Client: The target is a HAD family hydrolase from Halobacteriales.

Target sequence: MTEYDGVFFDIGGVILDLTSVKDGHVDFLTRLAEQEGVENVETFIEEWRSTLGTYFRERNGTEYRRAKTGYQHAVDTAIGYELPEPKWMPAFEAASTTCLEPNPAAAETIRTLDRAGLYLGVISDIDTWEAESMLAQFDTADRFDHITTSEEVGRTKPDRAIFETAIEKAPIEPEQCLYVGDRYEHDMKGGSQIGLVTVAYGGSATEHADSAAVDHVIDDLGELCDLVGL

Starting minibinder: GMTKDLRKAVLKVLYELEEVLERNPNASEEEIEEIMDEWWEKLIEAVEEFKEENGDDSDYEDVLEEAREMLETTIELMEIKPGI

The predicted pose of the binder on its target:
Amino acid sequence: MTEYDGVFFDIGGVILDLTSVKDGHVDFLTRLAEQEGVENVETFIEEWRSTLGTYFRERNGTEYRRAKTGYQHAVDTAIGYELPEPKWMPAFEAASTTCLEPNPAAAETIRTLDRAGLYLGVISDIDTWEAESMLAQFDTADRFDHITTSEEVGRTKPDRAIFETAIEKAPIEPEQCLYVGDRYEHDMKGGSQIGLVTVAYGGSATEHADSAAVDHVIDDLGELCDLVGL
Amino acid sequence: GMTKDLRKAVLKVLYELEEVLERNPNASEEEIEEIMDEWWEKLIEAVEEFKEENGDDSDYEDVLEEAREMLETTIELMEIKPGI
């Protein structure tokens, strides 16, 4: 007997292994440095990261800033001239294919939940194109009923707007849905405020297991199957 | 390198750092550097306390080198996580 009829997933740090993203960015910038004749690759990588970090930190409250715009700006800044997207995106895609990894058990858990008939959704602070690309690479894209991104909504977590948009798409009450995230403020408090049943998976989320905003804590994504009664 | 249990103790400190960064989304580069310096001292203290309390005989310099890499990785990932 299951108490839950749906599961919403964050991507970064939940489906996606964030360390693999770091490796991907190093691989991307190494390829791009070779392509463009950049002499000091380490400085190039540092400048790109710093510029990208500043780009996201300048956001106004929970207003979403598109990652591709940040990537473009960081490339131009680090390289010292404007390099149009068709000149860097192939290196970005090659690095993603080579380096990106899902977290352990992510793909199998999603597959198992889908086969069991649960509603599956994504709620993520990400560009839609990037979410679709990653989920396709991990062979999970077709298993999700809906993907809700901050690019679509214009607002990031913990703003109610992204959660409300996701819930409006789902044919199930939020209290019947698990939401899996790794950040306390963004995911646990954000999801809890609108009635989602929150599941902490790593990160700052697990440091607040005693909070009313955290309903469950898991160490392995496969435990979601146990929570839904499988 | 680090033993499995020492690594867990280090990760616990780094998860607290993640929360600090989440609560300060508009921190300047200078503020991030100050946070990193402060949290490096906290990591050193955590490693020393863990090794003393548990009799952990892993190599101190190797442990600190790995802990520093983990700290830097945490900062880097938190800079990109708003977009993923």
């Amino acid at each position: 007997m299951t108490e839950y009829d749906g599961v919403f997933f964050d991507i970064g740090g939940v489906i996606l292994d964030l360390t693999s993203v770091k490796d991907g960015h190093v691989d991307f910038l190494t390829r791009l440095a070779e392509q463009e004749g950049v002499e000091n690759v380490e400085t190039f990588i540092e400048e790109w990261r710093s510029t990208l970090g500043t780009y996201f930190r300048e956001r106004n409250g929970t207003e979403y800033r598109r990652a591709k715009t940040g990537y473009q700006h960081a490339v131009d800044t680090a390289i010292g001239y404007e390099l149009p997207e068709p000149k860097w995106m192939p290196a970005f895609e090659a690095a993603s294919t080579t380096c990106l990894e899902p977290n352990p058990a992510a793909a199998e858990t999603i597959r198992t939940l889908d086969r069991a008939g649960l509603y599956l959704g994504v709620i993520s602070d990400i560009d839609t194109w990037e979410a679709e690309s990653m989920l396709a690479q991990f062979d999970t894209a077709d298993r999700f009923d809906h993907i809700t991104t901050s690019e679509e909504v214009g607002r990031t977590k913990p703003d109610r707007a992204i959660f409300e948009t996701a819930i409006e798409k789902a044919p199930i009450e939020p209290e019947q849905c698990l939401y899996v995230g790794d950040r306390y403020e963004h995911d646990m408090k954000g999801g809890s405020q609108i009635g989602l049943v929150t599941v902490a998976y790593g990160g700052s989320a697990t440091e607040h297991a005693d909070s009313a905003a955290v309903d469950h804590v898991i160490d392995d994504l496969g435990e979601l199957c146990d929570l839904v009664g499988l | 390198g680090m033993t499995k249990d020492l690594r867990k103790a280090v990760l616990k400190v780094l998860y607290e750092l993640e929360e600090v960064l989440e609560r300060n989304p508009n921190a300047s580069e200078e503020e991030i550097e100050e946070i990193m310096d402060e949290w490096w001292e906290k990591l050193i203290e955590a490693v020393e306390e863990f090794k003393e309390e548990n009799g952990d005989d892993s190599d101190y310099e190797d442990v600190l080198e790995e802990a520093r890499e983990m700290l830097e990785t945490t900062i880097e990932l938190m800079e990109i996580k708003p977009g993923i």

Consultant: All structures and binding effects here are model predictions, so experiments might show something different.

Client: What do the binder edits Y15N and K81N do?

Consultant: The variant scores level with the start, which remains the running best. Binder Tyr15 rests against target Gly203 and Glu207, and Asn15 adds hydrogen bonds to both. Meanwhile, replacing binder Lys81 removes a salt bridge to target Asp182 and a hydrogen bond to Gly12. Gains and losses may cancel.

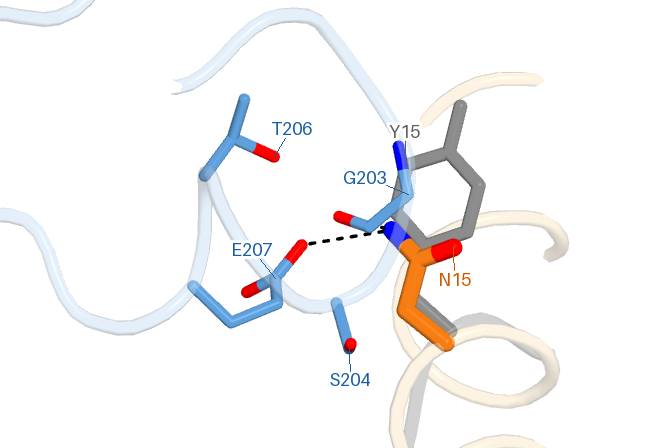
Y15N near target Gly203, Ser204 and Glu207, with the old side chain gray, the new one orange and target residues blue. Only one of the repeated predictions is pictured each time, with dashes for its possible hydrogen bonds; the text follows the consensus of the predictions, so the two can differ.

Client: And E29T with T73D?

Consultant: The modelled interaction hardly changes, so neither is kept. Binder position 29 trades a hydrogen bond with target Ser50 for one with Arg57. At target Lys22, a salt bridge from binder Asp73 replaces threonine's hydrogen bond.

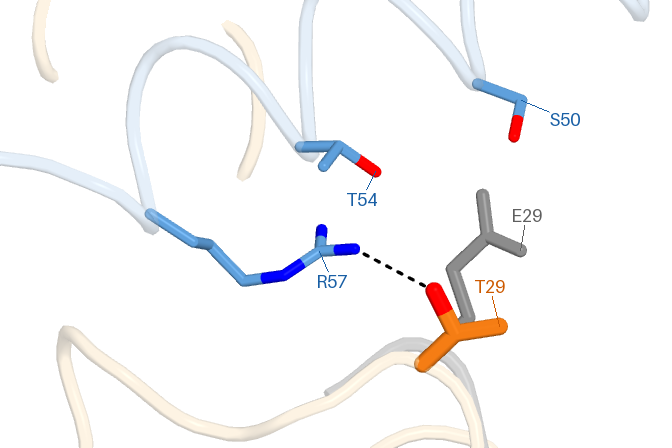
E29T beside target Ser50, Thr54 and Arg57.

Client: How about E19S and G83H?

Consultant: This variant scores above the start and becomes the running best. Binder Gly83 has no side chain, whereas His83 packs against target Phe56, Ala67 and Tyr71. Binder Ser19 gives up glutamate's hydrogen bond to target His208 but removes a negative charge near Glu185. Added packing, reduced repulsion or both could be responsible.

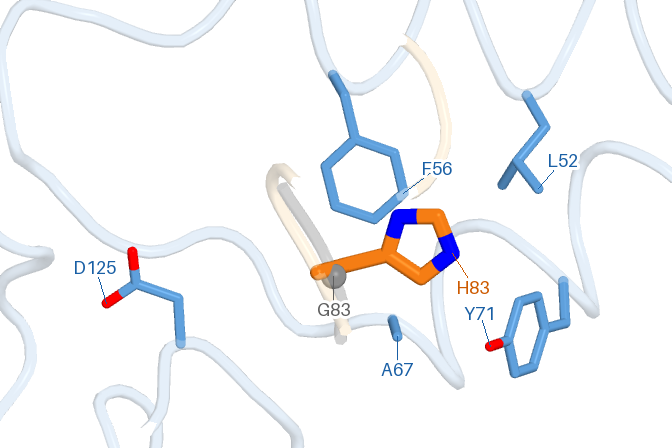
G83H with target Phe56, Ala67 and Tyr71.

Client: What does E79Q do?

Consultant: It ties with the running best and is set aside. Binder Glu79 forms a salt bridge with target Arg57, which neutral glutamine only grazes, so that bridge seems to contribute little.

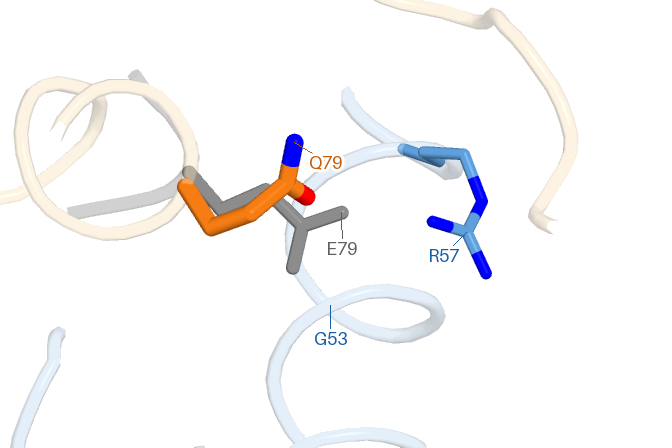
E79Q near target Gly53 and Arg57.

Client: And I84Y, at the binder's C-terminus?

Consultant: The modelled interaction gets weaker, so Ile84 stays. Its backbone hydrogen-bonds to the backbones of target Gly12 and Asp125, while its side chain meets Val21 and Met134. Tyrosine loses these contacts and lies against target Leu18. The larger ring probably displaces the binder's tail.

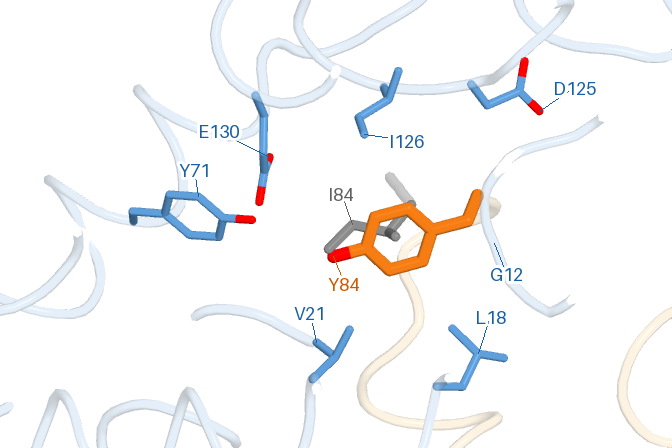
I84Y among target Gly12, Leu18, Val21 and Asp125.

Client: What happens with P82K?

Consultant: The modelled interaction gets stronger, and the edit is carried forward. Binder position 82 exchanges a backbone hydrogen bond to target Arg59 for packing against Phe56. Its neighbour Lys81 gains a salt bridge to target Asp10 and a hydrogen bond to Gly12. Removing the rigid proline may let the end of the third helix settle better.

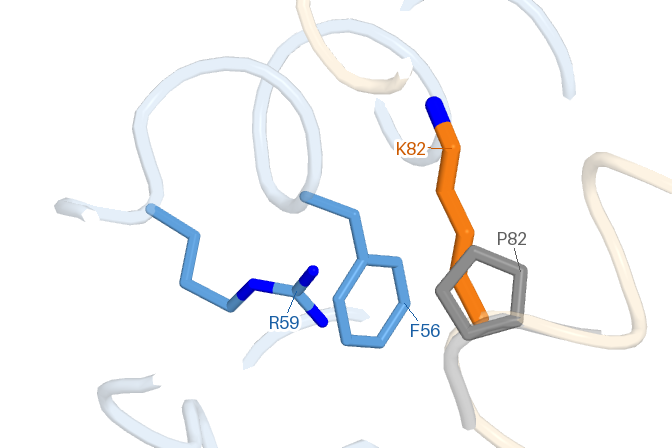
P82K beside target Phe56 and Arg59.

Client: S19N together with K81H?

Consultant: The result is about even, and neither is kept. Binder Asn19 reaches target His208, which serine scarcely meets. Binder His81 loses lysine's salt bridges to target Asp10 and Asp182, but hydrogen-bonds to Asp182 and eases the like-charge pairing with Arg183, which may compensate.

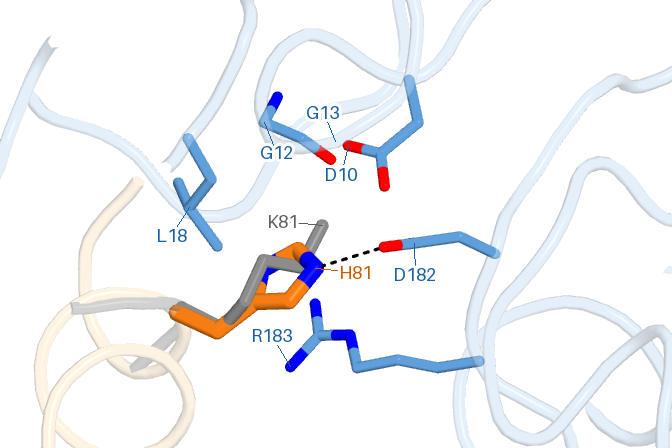
K81H among target Asp10, Gly12, Asp182 and Arg183.

Client: What about the charge reversal E29K?

Consultant: It scores alongside the running best, which stands. Binder Glu29, in the second helix, hydrogen-bonds to target Ser50, while lysine finds no lasting partner. That bond appears dispensable.

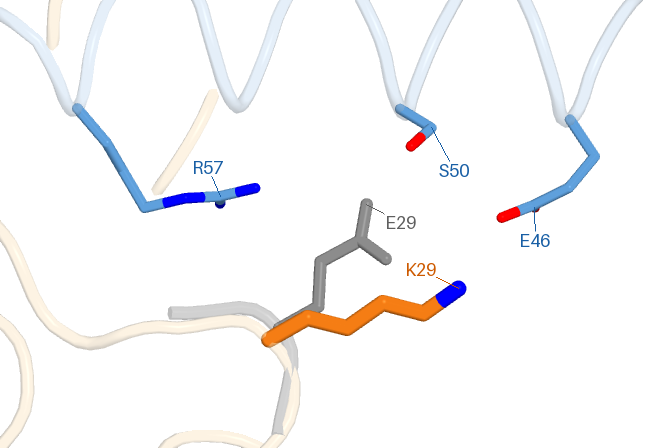
E29K near target Glu46, Ser50 and Arg57.

Client: And the charge reversal E22R?

Consultant: That scores far below the running best and is dropped. From the first helix, binder Glu22 hydrogen-bonds to the backbone of target Tyr184, Glu185 and His186, and to the His186 and Ser204 side chains. Arginine loses this network, and binder Tyr15 also loses contact with target Gly202 and Gly203. The site likely suits a carboxylate, which accepts hydrogen bonds from backbone amides as arginine's side chain cannot.

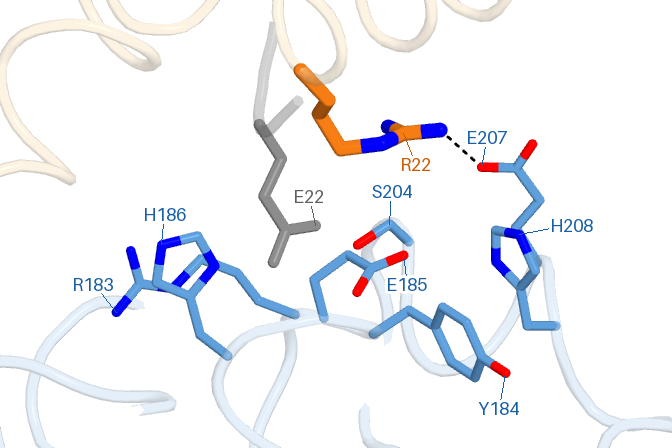
E22R with target Tyr184, Glu185, His186 and Ser204.

Client: How do R23V and S28A fare?

Consultant: They leave the modelled interaction much as it was and are not retained. Binder Val23 leans on target Glu185, which arginine only skims in the running best. Binder position 28 hardly reaches target Arg57 either way.

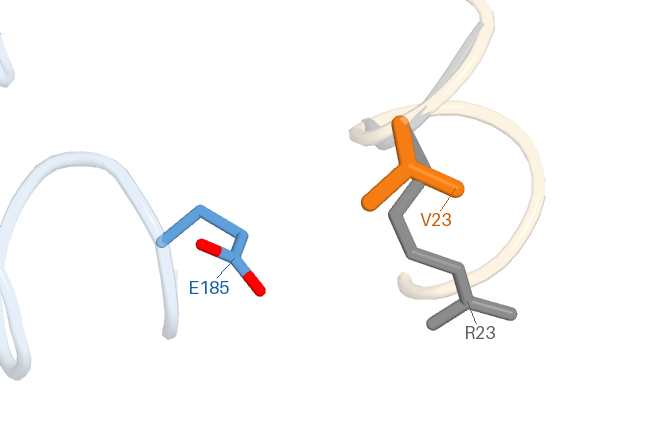
R23V beside target Glu185.

Client: What about N26K with L77V?

Consultant: The pair scores above the running best, and both are kept. In the binder's loop, Asn26 hydrogen-bonds to the backbone of target Arg57, and the longer lysine reaches that of Arg59 too. Binder Val77 keeps leucine's contact with target Leu18 but loses Lys22. The added bond is a plausible cause, though neither edit is tested alone.

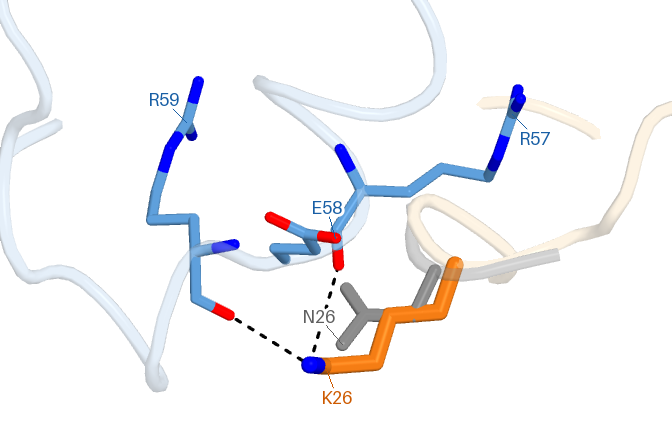
N26K alongside target Arg57, Glu58 and Arg59.

Client: And E29K with H83F?

Consultant: There is no appreciable change, so the running best holds. Binder Lys29 again loses the bond to target Ser50. Binder Phe83 lacks histidine's hydrogen bond to target Tyr71, but preserves its packing and adds His25 and Leu52. Another flat ring apparently serves here.

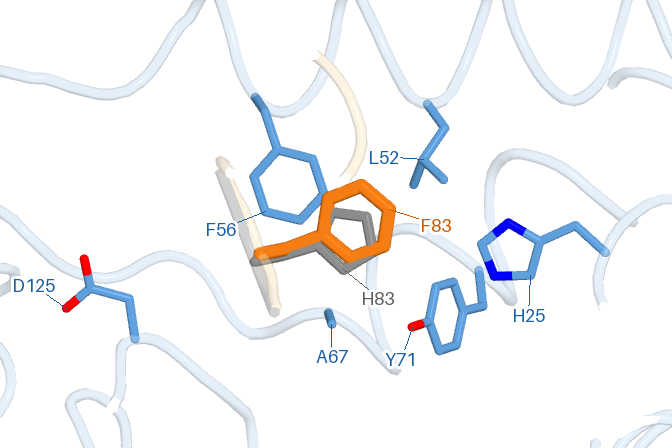
H83F among target His25, Leu52, Phe56, Ala67 and Tyr71.

Client: What does E29I give?

Consultant: A tie, and it is not adopted. Isoleucine cannot make glutamate's hydrogen bond to target Ser50, while binder Glu79 picks up a salt bridge with target Arg57. Neither contact seems decisive.

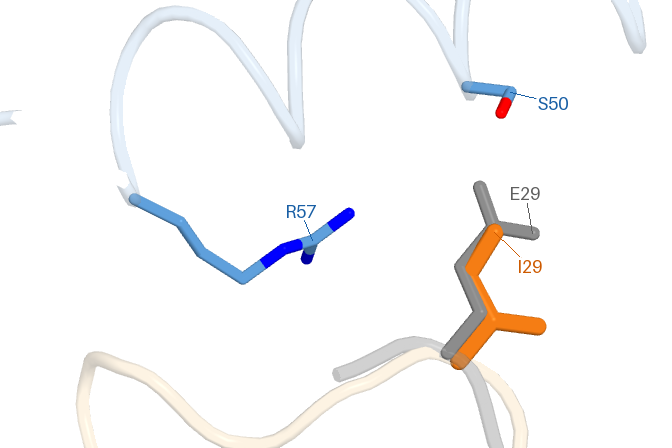
E29I near target Ser50 and Arg57.

Client: And A27L?

Consultant: The modelled interaction holds steady, so Ala27 stays. The backbone of binder Leu27 gains a hydrogen bond to target Arg57 as binder Lys26 loses its own, possibly an even trade within the loop.

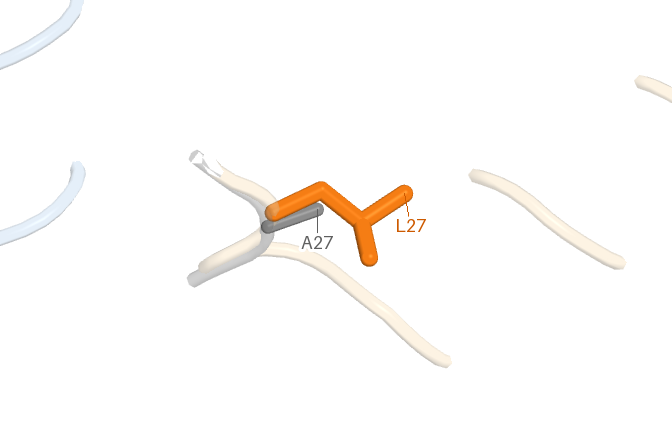
A27L, with no target residue close enough to draw.

Client: How does H83L do?

Consultant: The modelled interaction gets much weaker, and His83 remains. Leucine touches target Leu52 and Phe56 but gives up Ala67 and Tyr71, and binder Ile84 loses its backbone bond to target Gly12. Since the phenylalanine variant holds level without a hydrogen bond to target Tyr71, the missing aromatic ring is the likelier cause.

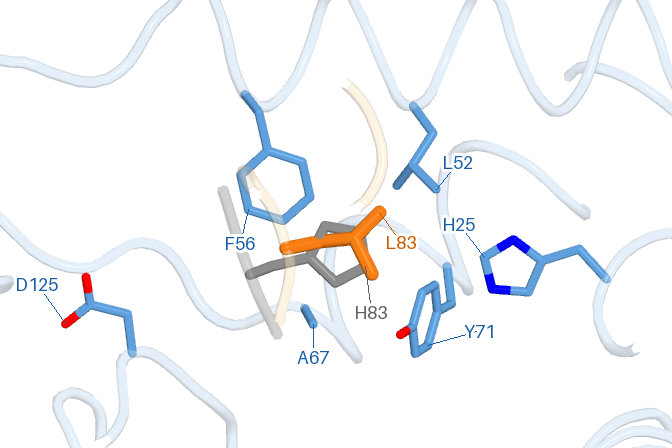
H83L among target Leu52, Phe56, Ala67 and Tyr71.

Client: What about E16Q?

Consultant: It scores on a par with the running best and is left out. Binder Gln16 still contacts target Glu207 without glutamate's like charge, suggesting that this repulsion costs little.

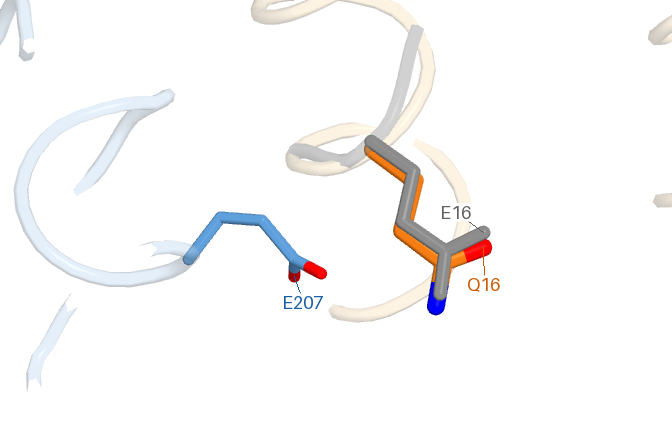
E16Q beside target Glu207.

Client: And Y15T with E76M?

Consultant: This variant scores below the running best, so both are dropped. Binder Thr15 retains contact with target Gly203 but loses Gly202 and Thr206. Binder Met76 still lies against target Lys22 and Arg49, without glutamate's salt bridge to Arg49. Either loss could matter, although the earlier Asn15 variant suggests tyrosine is not indispensable.

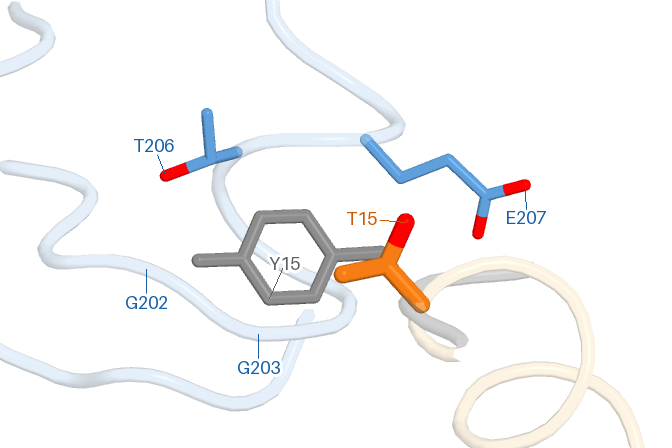
Y15T near target Gly202, Gly203 and Thr206.

Client: Which design is best overall?

Consultant: The one carrying E19S, N26K, L77V, P82K and G83H. It scores far above the start, and its interface is predicted with confidence.

Final sequence: GMTKDLRKAVLKVLYELESVLERNPKASEEEIEEIMDEWWEKLIEAVEEFKEENGDDSDYEDVLEEAREMLETTIEVMEIKKHI

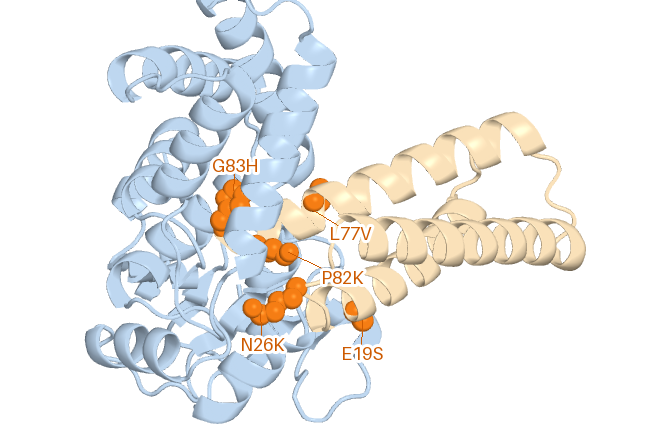
The final complex, with the target pale blue, the binder pale orange and side chains that differ from the start as orange spheres.

Client: So what does this target want from a binder?

Consultant: The predictions most clearly favor glutamate at binder position 22, bonding to the target backbone from Tyr184 to His186, and an aromatic ring at 83, against target Phe56, Ala67 and Tyr71. Flanking that ring, they prefer lysine over proline at 82 and isoleucine over tyrosine at 84. Support for binder Ser19, Lys26 and Val77, and for retaining Tyr15 and Glu76, comes only from paired edits. Binder positions 16, 27, 29 and 79 tolerate the substitutions tried, so an individual charge pair or hydrogen bond need not matter. The predictions argue most against arginine at 22 and leucine at 83, and also against tyrosine at 84 and Y15T combined with E76M.